# Designing a nanobody against a Synechococcus DUF3764 protein

The surface covered by the nanobody lay on a DUF3764 domain-containing protein from an unclassified Synechococcus. It took in the N-terminal segment, parts of two helices, and neighboring loops and strands, mixing hydrophobic and charged side chains. No experiments were involved: all structures and binding effects were predicted by computation.

Target sequence: MSVLVMTVTTVITLKINVPFSEWVKSFDSDLGAQRHAEFGIKPLYRGVSKADRSKIVVIHQAPEGAADAFIQKYGEWISSHGVDLSTAEVGEWLEE

Starting nanobody: EVQLVESGGGLVQAGGSLRLSCVASGIDYSEVLMAWYRQPPGNERDWVATIVDDETFYADSVKGRFTVSRDNAKNTLYLQMNSLEPEDTATYYCWDILRDIWGQGTLVTVSS

A model of the two together, with the target as the first chain:
Amino acid sequence: MSVLVMTVTTVITLKINVPFSEWVKSFDSDLGAQRHAEFGIKPLYRGVSKADRSKIVVIHQAPEGAADAFIQKYGEWISSHGVDLSTAEVGEWLEE
Amino acid sequence: EVQLVESGGGLVQAGGSLRLSCVASGIDYSEVLMAWYRQPPGNERDWVATIVDDETFYADSVKGRFTVSRDNAKNTLYLQMNSLEPEDTATYYCWDILRDIWGQGTLVTVSS
């Protein structure tokens, strides 16, 4: 039995100061896809809160710690597309 | 202390092949998230490829020409580079992303 890398489901909530449709253009962009791939991150879901249109959720399948490393490297790029990183909450979940 | 040492660089003609190695030391377990980067002369480092466990990811510029592989028993990451082009000329680095540790680099020069 081979030892596999710890893959987690990462749930990130954060606030944006642009419409969701504008933020999605950056998230779905080719550059965004490459930057996620650079960190082994597979986006699973992106959504906006029905109750608060400035609050979004992003769900990844990713190596443990990869989402934090991604934010550390690309925080300025993320912020440039309307994200308030001070509001980010990151959780890692196991699929068992 | 974890250290990464790249090797296998050299001078090669366009269309040729090279295999780079990145040997890790000071690690008891798992290069969970490893990457290859390259820095062309006078430019910033560019992402080349990433491996996590057995899954690999490639920059568009190298897809189909470069292959990352790993030998965990030897704590070694490989980059097989085929169909090399002059634009591939760069110093190649391996990176342990989560530990934020870089190797010293190995120079690849592709002549036309």
């Amino acid at each position: 039995m081979s030892v596999l890398v710890m893959t987690v489901t990462t749930v990130i909530t954060l606030k944006i100061n642009v419409p969701f449709s504008e933020w999605v253009k950056s998230f779905d962009s080719d550059l965004g896809a490459q930057r996620h791939a650079e960190f082994g991150i597979k986006p699973l879901y992106r959504g906006v809160s029905k109750a608060d249109r400035s609050k979004i959720v992003v769900i990844h399948q990713a190596p443990e710690g990869a989402a934090d490393a991604f934010i550390q490297k690309y925080g300025e790029w993320i912020s440039s597309h309307g994200v308030d990183l001070s509001t980010a909450e990151v959780g890692e979940w196991l699929e068992e | 202390e974890v250290q990464l040492v790249e090797s296998g660089g050299g001078l090669v003609q366009a269309g040729g092949s090279l295999r780079l190695s990145c040997v890790a030391s000071g690690i008891d377990y798992s290069e969970v998230l490893m990457a290859w980067y390259r820095q062309p002369p006078g430019n910033e480092r560019d992402w080349v490829a990433t491996i996590v466990d057995d899954e690999t990811f490639y920059a568009d510029s190298v897809k189909g020409r470069f292959t990352v592989s790993r030998d965990n028993a030897k704590n070694t990451l490989y980059l097989q580079m085929n169909s090399l082009e002059p634009e591939d000329t760069a110093t190649y680095y391996c990176w342990d992303i989560l530990r934020d540790i870089w190797g010293q680099g190995t120079l690849v020069t592709v002549s036309s």

Residues are numbered sequentially along each chain, without an antibody numbering scheme. Each round mutated the working design, meaning the best nanobody so far.

## Round 1: V32P/L98F

The predicted effect of V32P/L98F on binding was neutral. In CDR1, Pro32 rested against target Val5, as valine had. In CDR3, Phe98 kept leucine's contact with target Gly65 and also reached Val5 and Ala66. However, the binder's Trp95 lost target Phe39, so gains and losses may have cancelled. Neither mutation was kept.

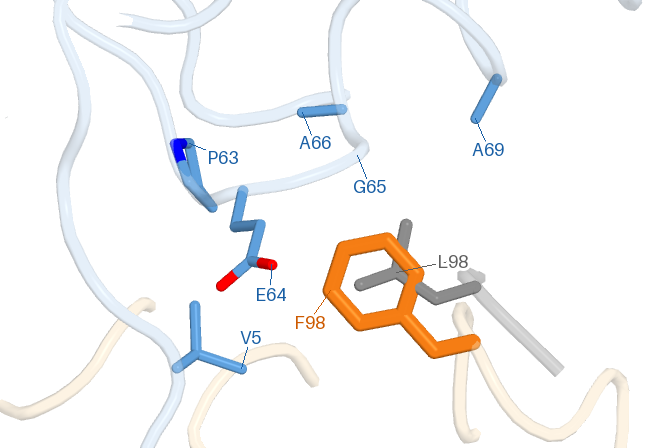
L98F near target Val5, Gly65 and Ala66, with the old side chain gray, the new one orange and target residues blue. Throughout, dashed lines are the polar contacts of just the one model drawn; the text follows the consensus of the predictions, so the two can differ.

## Round 2: Y29W

Predicted binding after Y29W appeared unchanged. Tyr29 in CDR1 had no consistent contact, and the larger tryptophan only grazed target Val3, probably burying too little surface to matter. Tyrosine stayed.

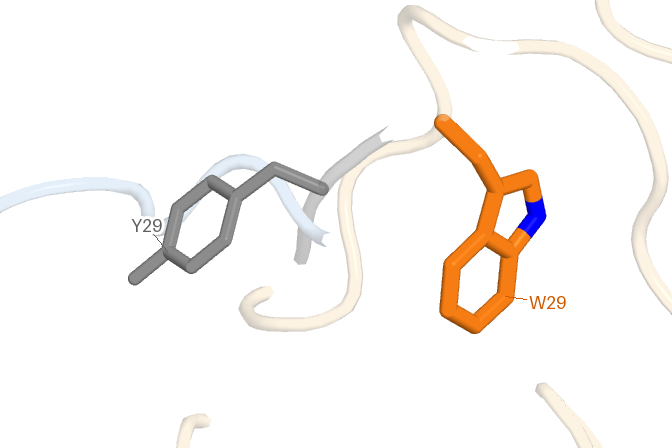
Y29W, with the old binder overlaid on the new pose and no target residue near enough to draw.

## Round 3: I97V

For I97V, the computed binding was unaltered. Both side chains at this CDR3 position lay against target Phe39, so isoleucine's extra carbon seemed dispensable. The mutation was not adopted.

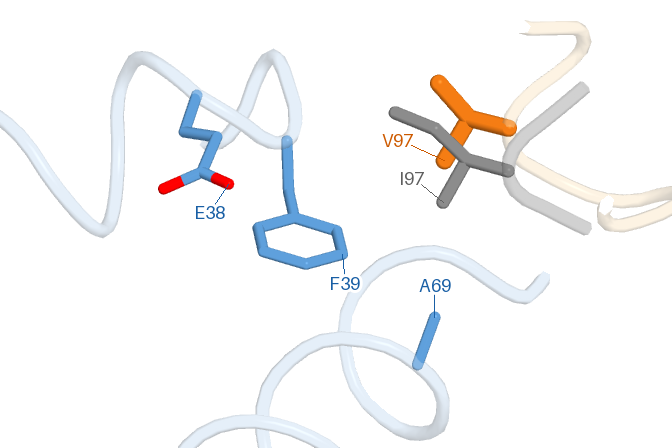
I97V beside target Glu38, Phe39 and Ala69.

## Round 4: V52I/F57S

The V52I/F57S change was predicted to hurt binding badly. In CDR2, Val52 had sat against target Pro63, and Phe57 had covered target Ala37 and Gly40. The mutant could not be placed reliably on the target. Crowding at 52 or loss of the ring at 57 could have been responsible, and both mutations were dropped.

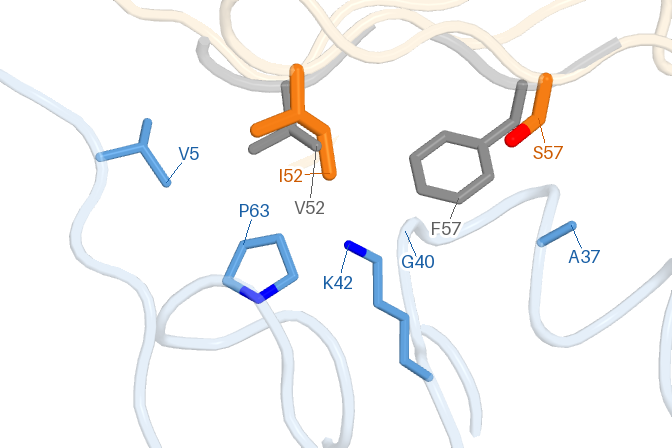
V52I/F57S with target Ala37, Gly40, Lys42 and Pro63.

## Round 5: V32G

My reading of the prediction for V32G was a probable gain in affinity. Glycine only brushed target Val5, where valine had packed, and binder Leu33 lost target Pro63. The backbone of binder Asp60 gained a hydrogen bond to target Gln34, but that had also appeared in neutral rounds. The contacts therefore did not explain the gain, though glycine may have let CDR1 settle differently. V32G entered the working design.

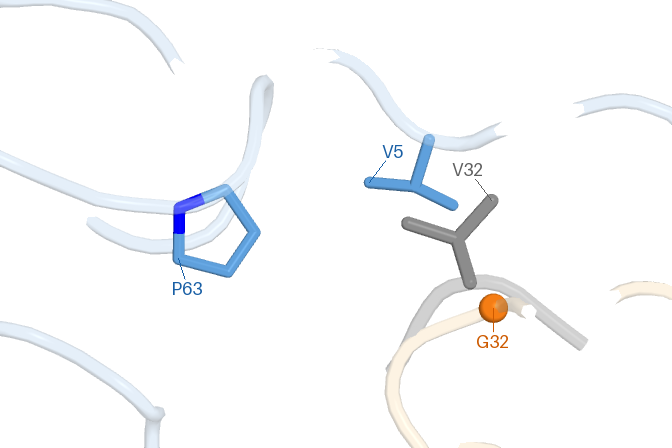
V32G near target Val5 and Pro63.

## Round 6: Y29W

Y29W, now on the Gly32 background, was neutral in its predicted effect. Tyrosine had skimmed target Ser2, while tryptophan found no lasting partner. Position 29 again looked peripheral, and tyrosine remained.

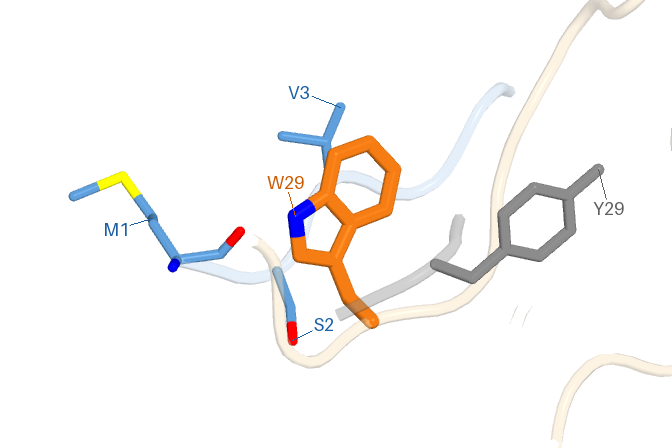
Y29W near target Met1, Ser2 and Val3.

## Round 7: A59Y

After A59Y, modelled binding seemed about the same. In CDR2, tyrosine packed against target Gln34, which alanine had scarcely reached, but binder Asp60 lost its backbone hydrogen bond to that residue. This was plausibly an even trade, and alanine stayed.

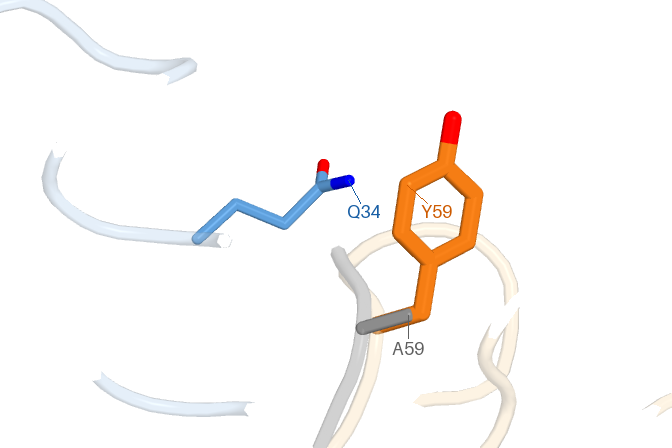
A59Y beside target Gln34.

## Round 8: L33F/I97V

The calculation for L33F/I97V gave tighter binding. Leu33 in CDR1 had leaned on target Phe39, and phenylalanine extended that contact to Pro63 and Ala66, a hydrophobic patch suited to a broad ring. Val97 still met Phe39. Binder Asp53 also gained packing on target Leu4 and a hydrogen bond to the Val5 backbone, while binder Glu31 and Leu98 lost their contacts with that segment.

Since I97V alone had been neutral, Phe33 was the likelier cause, although L33F was never tested alone. Both mutations were carried forward.

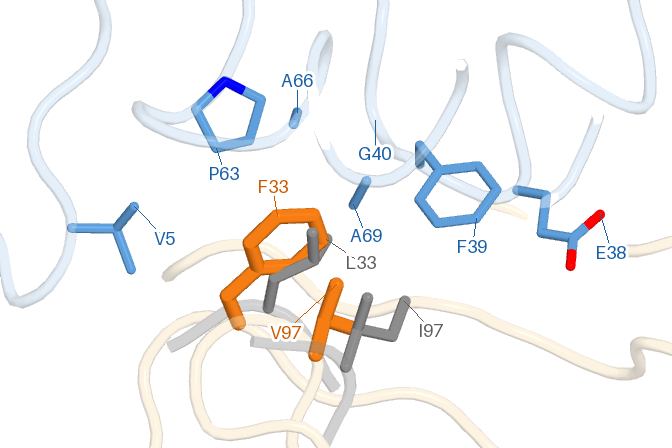
L33F/I97V with target Phe39, Pro63, Ala66 and Ala69.

## Round 9: E55L

E55L was predicted to damage binding severely. Glu55 in CDR2 had formed a salt bridge with target Lys42, whereas uncharged leucine hardly reached the lysine. Binder Asp53 also let go of target Leu4 and Val5, suggesting that the charge pair helped position the loop. Glutamate was retained.

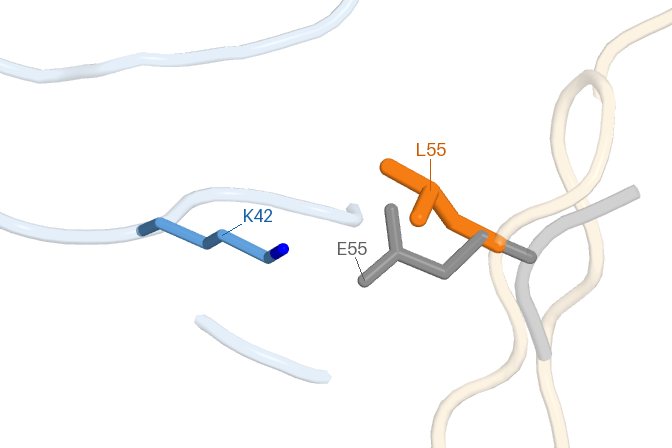
E55L beside target Lys42.

## Round 10: F57G

I read the modelling of F57G as a probable large loss in affinity. Phe57 had spread across target Ala37, Gly40 and Lys42, and glycine held none of them. Binder Asp53 again lost its hold. Small target residues leave a flat surface that a ring can cover, which probably made phenylalanine valuable here. It stayed.

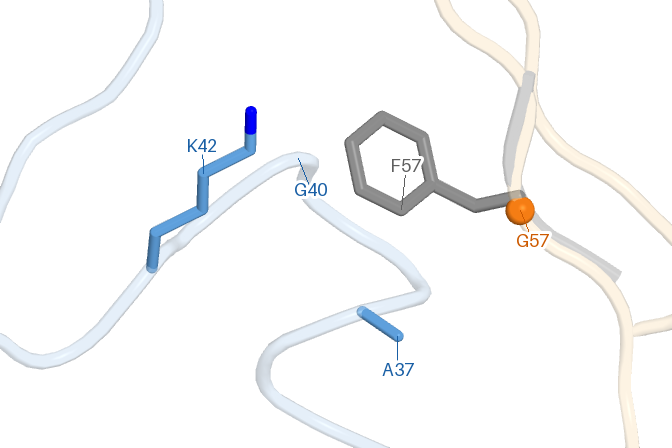
F57G opposite target Ala37, Gly40 and Lys42.

## Round 11: L98F

L98F alone had an unfavorable predicted effect. Leucine had touched target Gly65, but phenylalanine made no stable contact. Binder Thr50 and Val97 also lost their packing on target Glu38 and Phe39, respectively. The ring had reached the target in round 1, so its fit apparently depended on the surrounding residues. Leucine was kept.

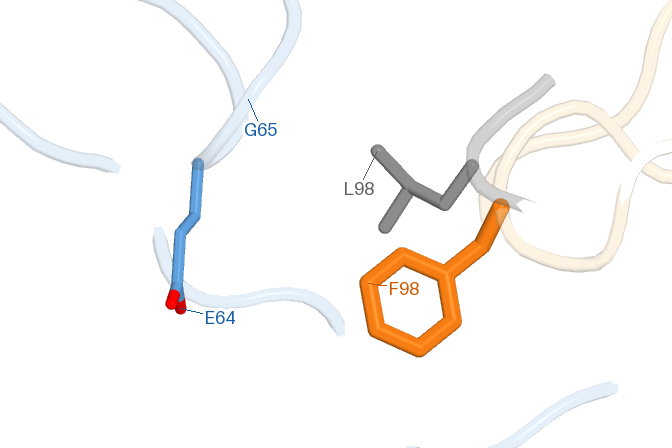
L98F near target Glu64 and Gly65.

## Round 12: D53I

Binding after D53I was, tentatively, predicted to be unchanged. Asp53 in CDR2 had packed against target Leu4 and Val5 and hydrogen-bonded to the Val5 backbone. Isoleucine only grazed target Val5 and Thr7, while binder Phe33 gained contact with Val5. Removing a charge beside hydrophobic residues may have offset the lost bond. The mutation was not taken up.

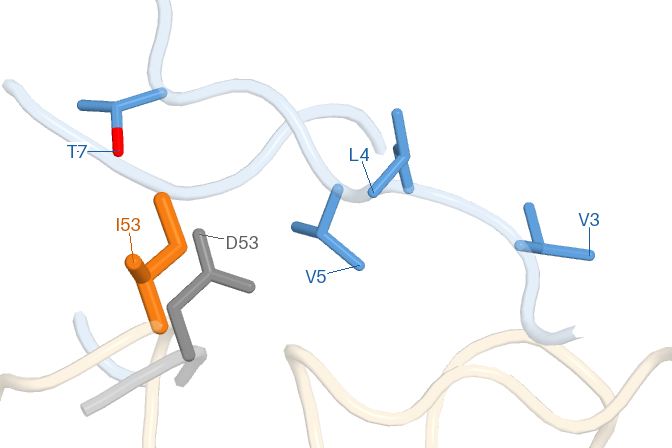
D53I near target Leu4, Val5 and Thr7.

## Round 13: T50S/V97I

Much weaker binding was computed for T50S/V97I. In CDR2, serine preserved threonine's hydrogen bond to the backbone of target Glu38 but lost the packing against that residue. Ile97 still touched target Phe39, and binder Asp53 lost its hydrogen bond. Isoleucine and valine had been interchangeable in round 3, so threonine's missing methyl group was the stronger suspect, though it was not isolated. Both mutations were discarded.

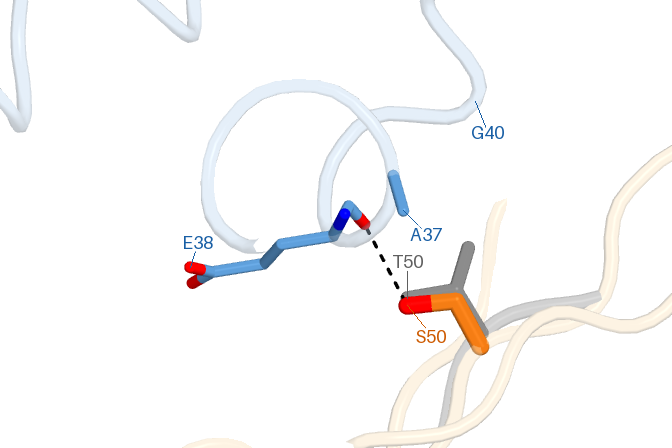
T50S beside target Ala37, Glu38 and Gly40.

## Round 14: F57T

The F57T change hurt predicted binding. Threonine kept contact with target Ala37 and added a hydrogen bond to its backbone, but gave up Gly40 and Lys42. It fared better than glycine had, consistent with a need for broad coverage that a new polar bond could not replace. Phe57 remained.

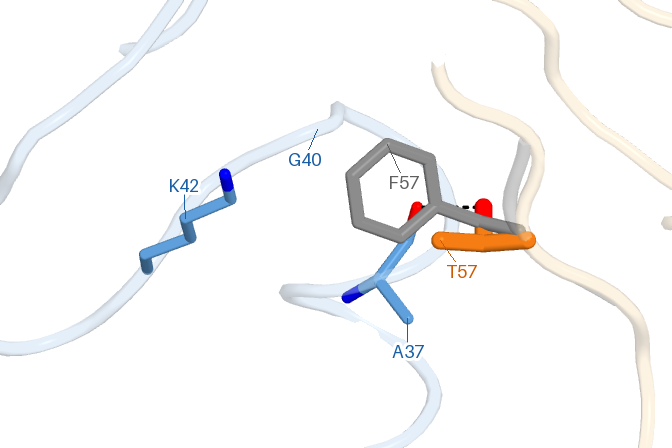
F57T opposite target Ala37, Gly40 and Lys42.

## Round 15: F33V/Y58F

My reading of F33V/Y58F was that predicted affinity probably fell. Val33 retained target Pro63 but lost Phe39 and Ala66. In CDR2, Phe58 lost tyrosine's faint contact with target Gln34, and the binder's Tyr37 and Asp53 also shed contacts. Shrinking residue 33 seemed the likelier cause, but the pair could not be separated. Neither was kept.

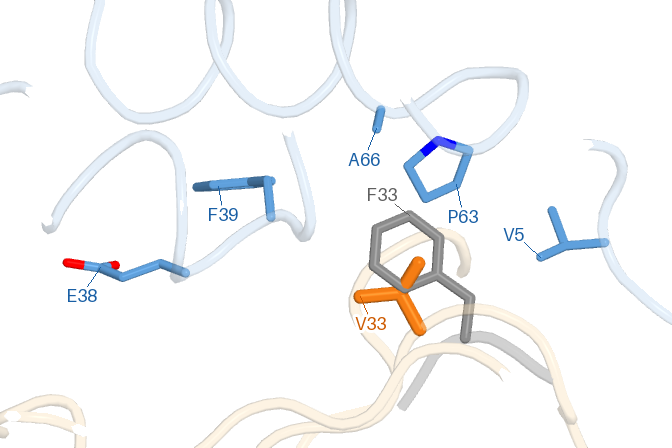
F33V with target Phe39, Pro63 and Ala66.

## Round 16: D53N

D53N had a favorable predicted effect. Asparagine preserved aspartate's packing on target Leu4 and Val5 and its hydrogen bond to the Val5 backbone. Binder Phe33 also reached Val5, as it had with Ile53. One explanation fitted both substitutions: each removed the charge, but only asparagine kept the bond and close packing. D53N joined the working design.

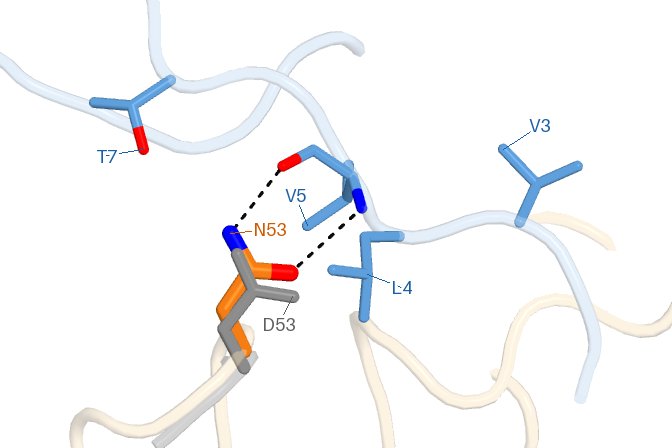
D53N near target Leu4, Val5 and Thr7.

## Round 17: F33K/V52I

Modelled binding after F33K/V52I appeared greatly reduced. Phe33 had covered target Val5, Phe39, Pro63 and Ala66, with binder Val52 also against Pro63. The mutant had no dependable pose. A charged lysine would suit this hydrophobic patch poorly, but V52I had also been present when the pose was lost in round 4, so either could have contributed. Both were rejected.

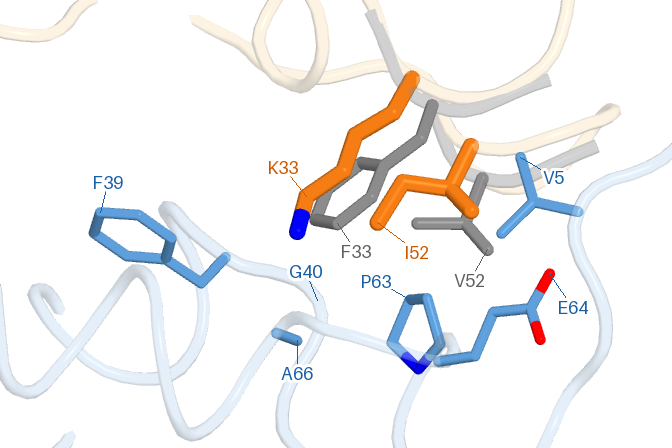
F33K/V52I with target Val5, Phe39, Pro63 and Ala66.

## The final design and what the target wants

The best design came from round 16 and carried V32G/L33F/D53N/I97V. Its interface was modelled with confidence, and its predicted binding was far better than that of the starting nanobody.

Final nanobody: EVQLVESGGGLVQAGGSLRLSCVASGIDYSEGFMAWYRQPPGNERDWVATIVNDETFYADSVKGRFTVSRDNAKNTLYLQMNSLEPEDTATYYCWDVLRDIWGQGTLVTVSS

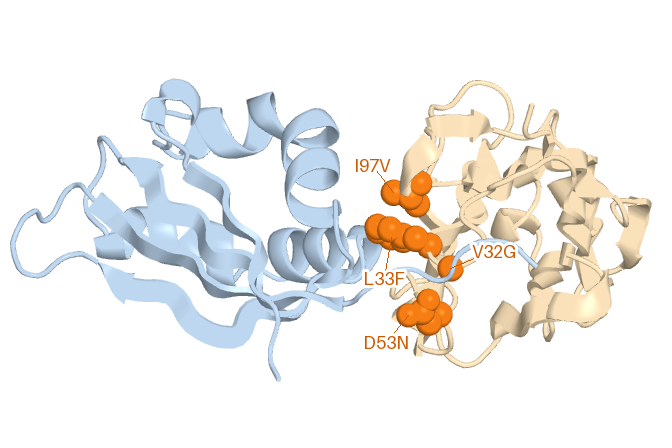
The final complex, with the target pale blue, the binder pale orange and the side chains that differ from the start as orange spheres.

The predictions favored aromatic rings at two binder positions: Phe33 on the hydrophobic patch around target Phe39 and Pro63, and Phe57 across target Ala37, Gly40 and Lys42. They also favored an acidic residue at 55 to pair with target Lys42, a neutral amide at 53 to bond with the target Val5 backbone, and glycine at 32.

Designs were predicted to do best with Thr50 against target Glu38, Val52 against target Pro63, and leucine at 98. The binder's Tyr37, Trp47, Asp60 and Trp95 also supported the modelled interface around target Gln34, Glu38, Phe39 and Lys73, but were never varied.

The predictions argued against shrinking residue 57 or replacing the charge at 55 with a hydrophobic group. Less certainly, because these mutations came in pairs, they disfavored a small or charged residue at 33, serine at 50 and isoleucine at 52. Extra bulk at 29 or 59 brought no predicted benefit.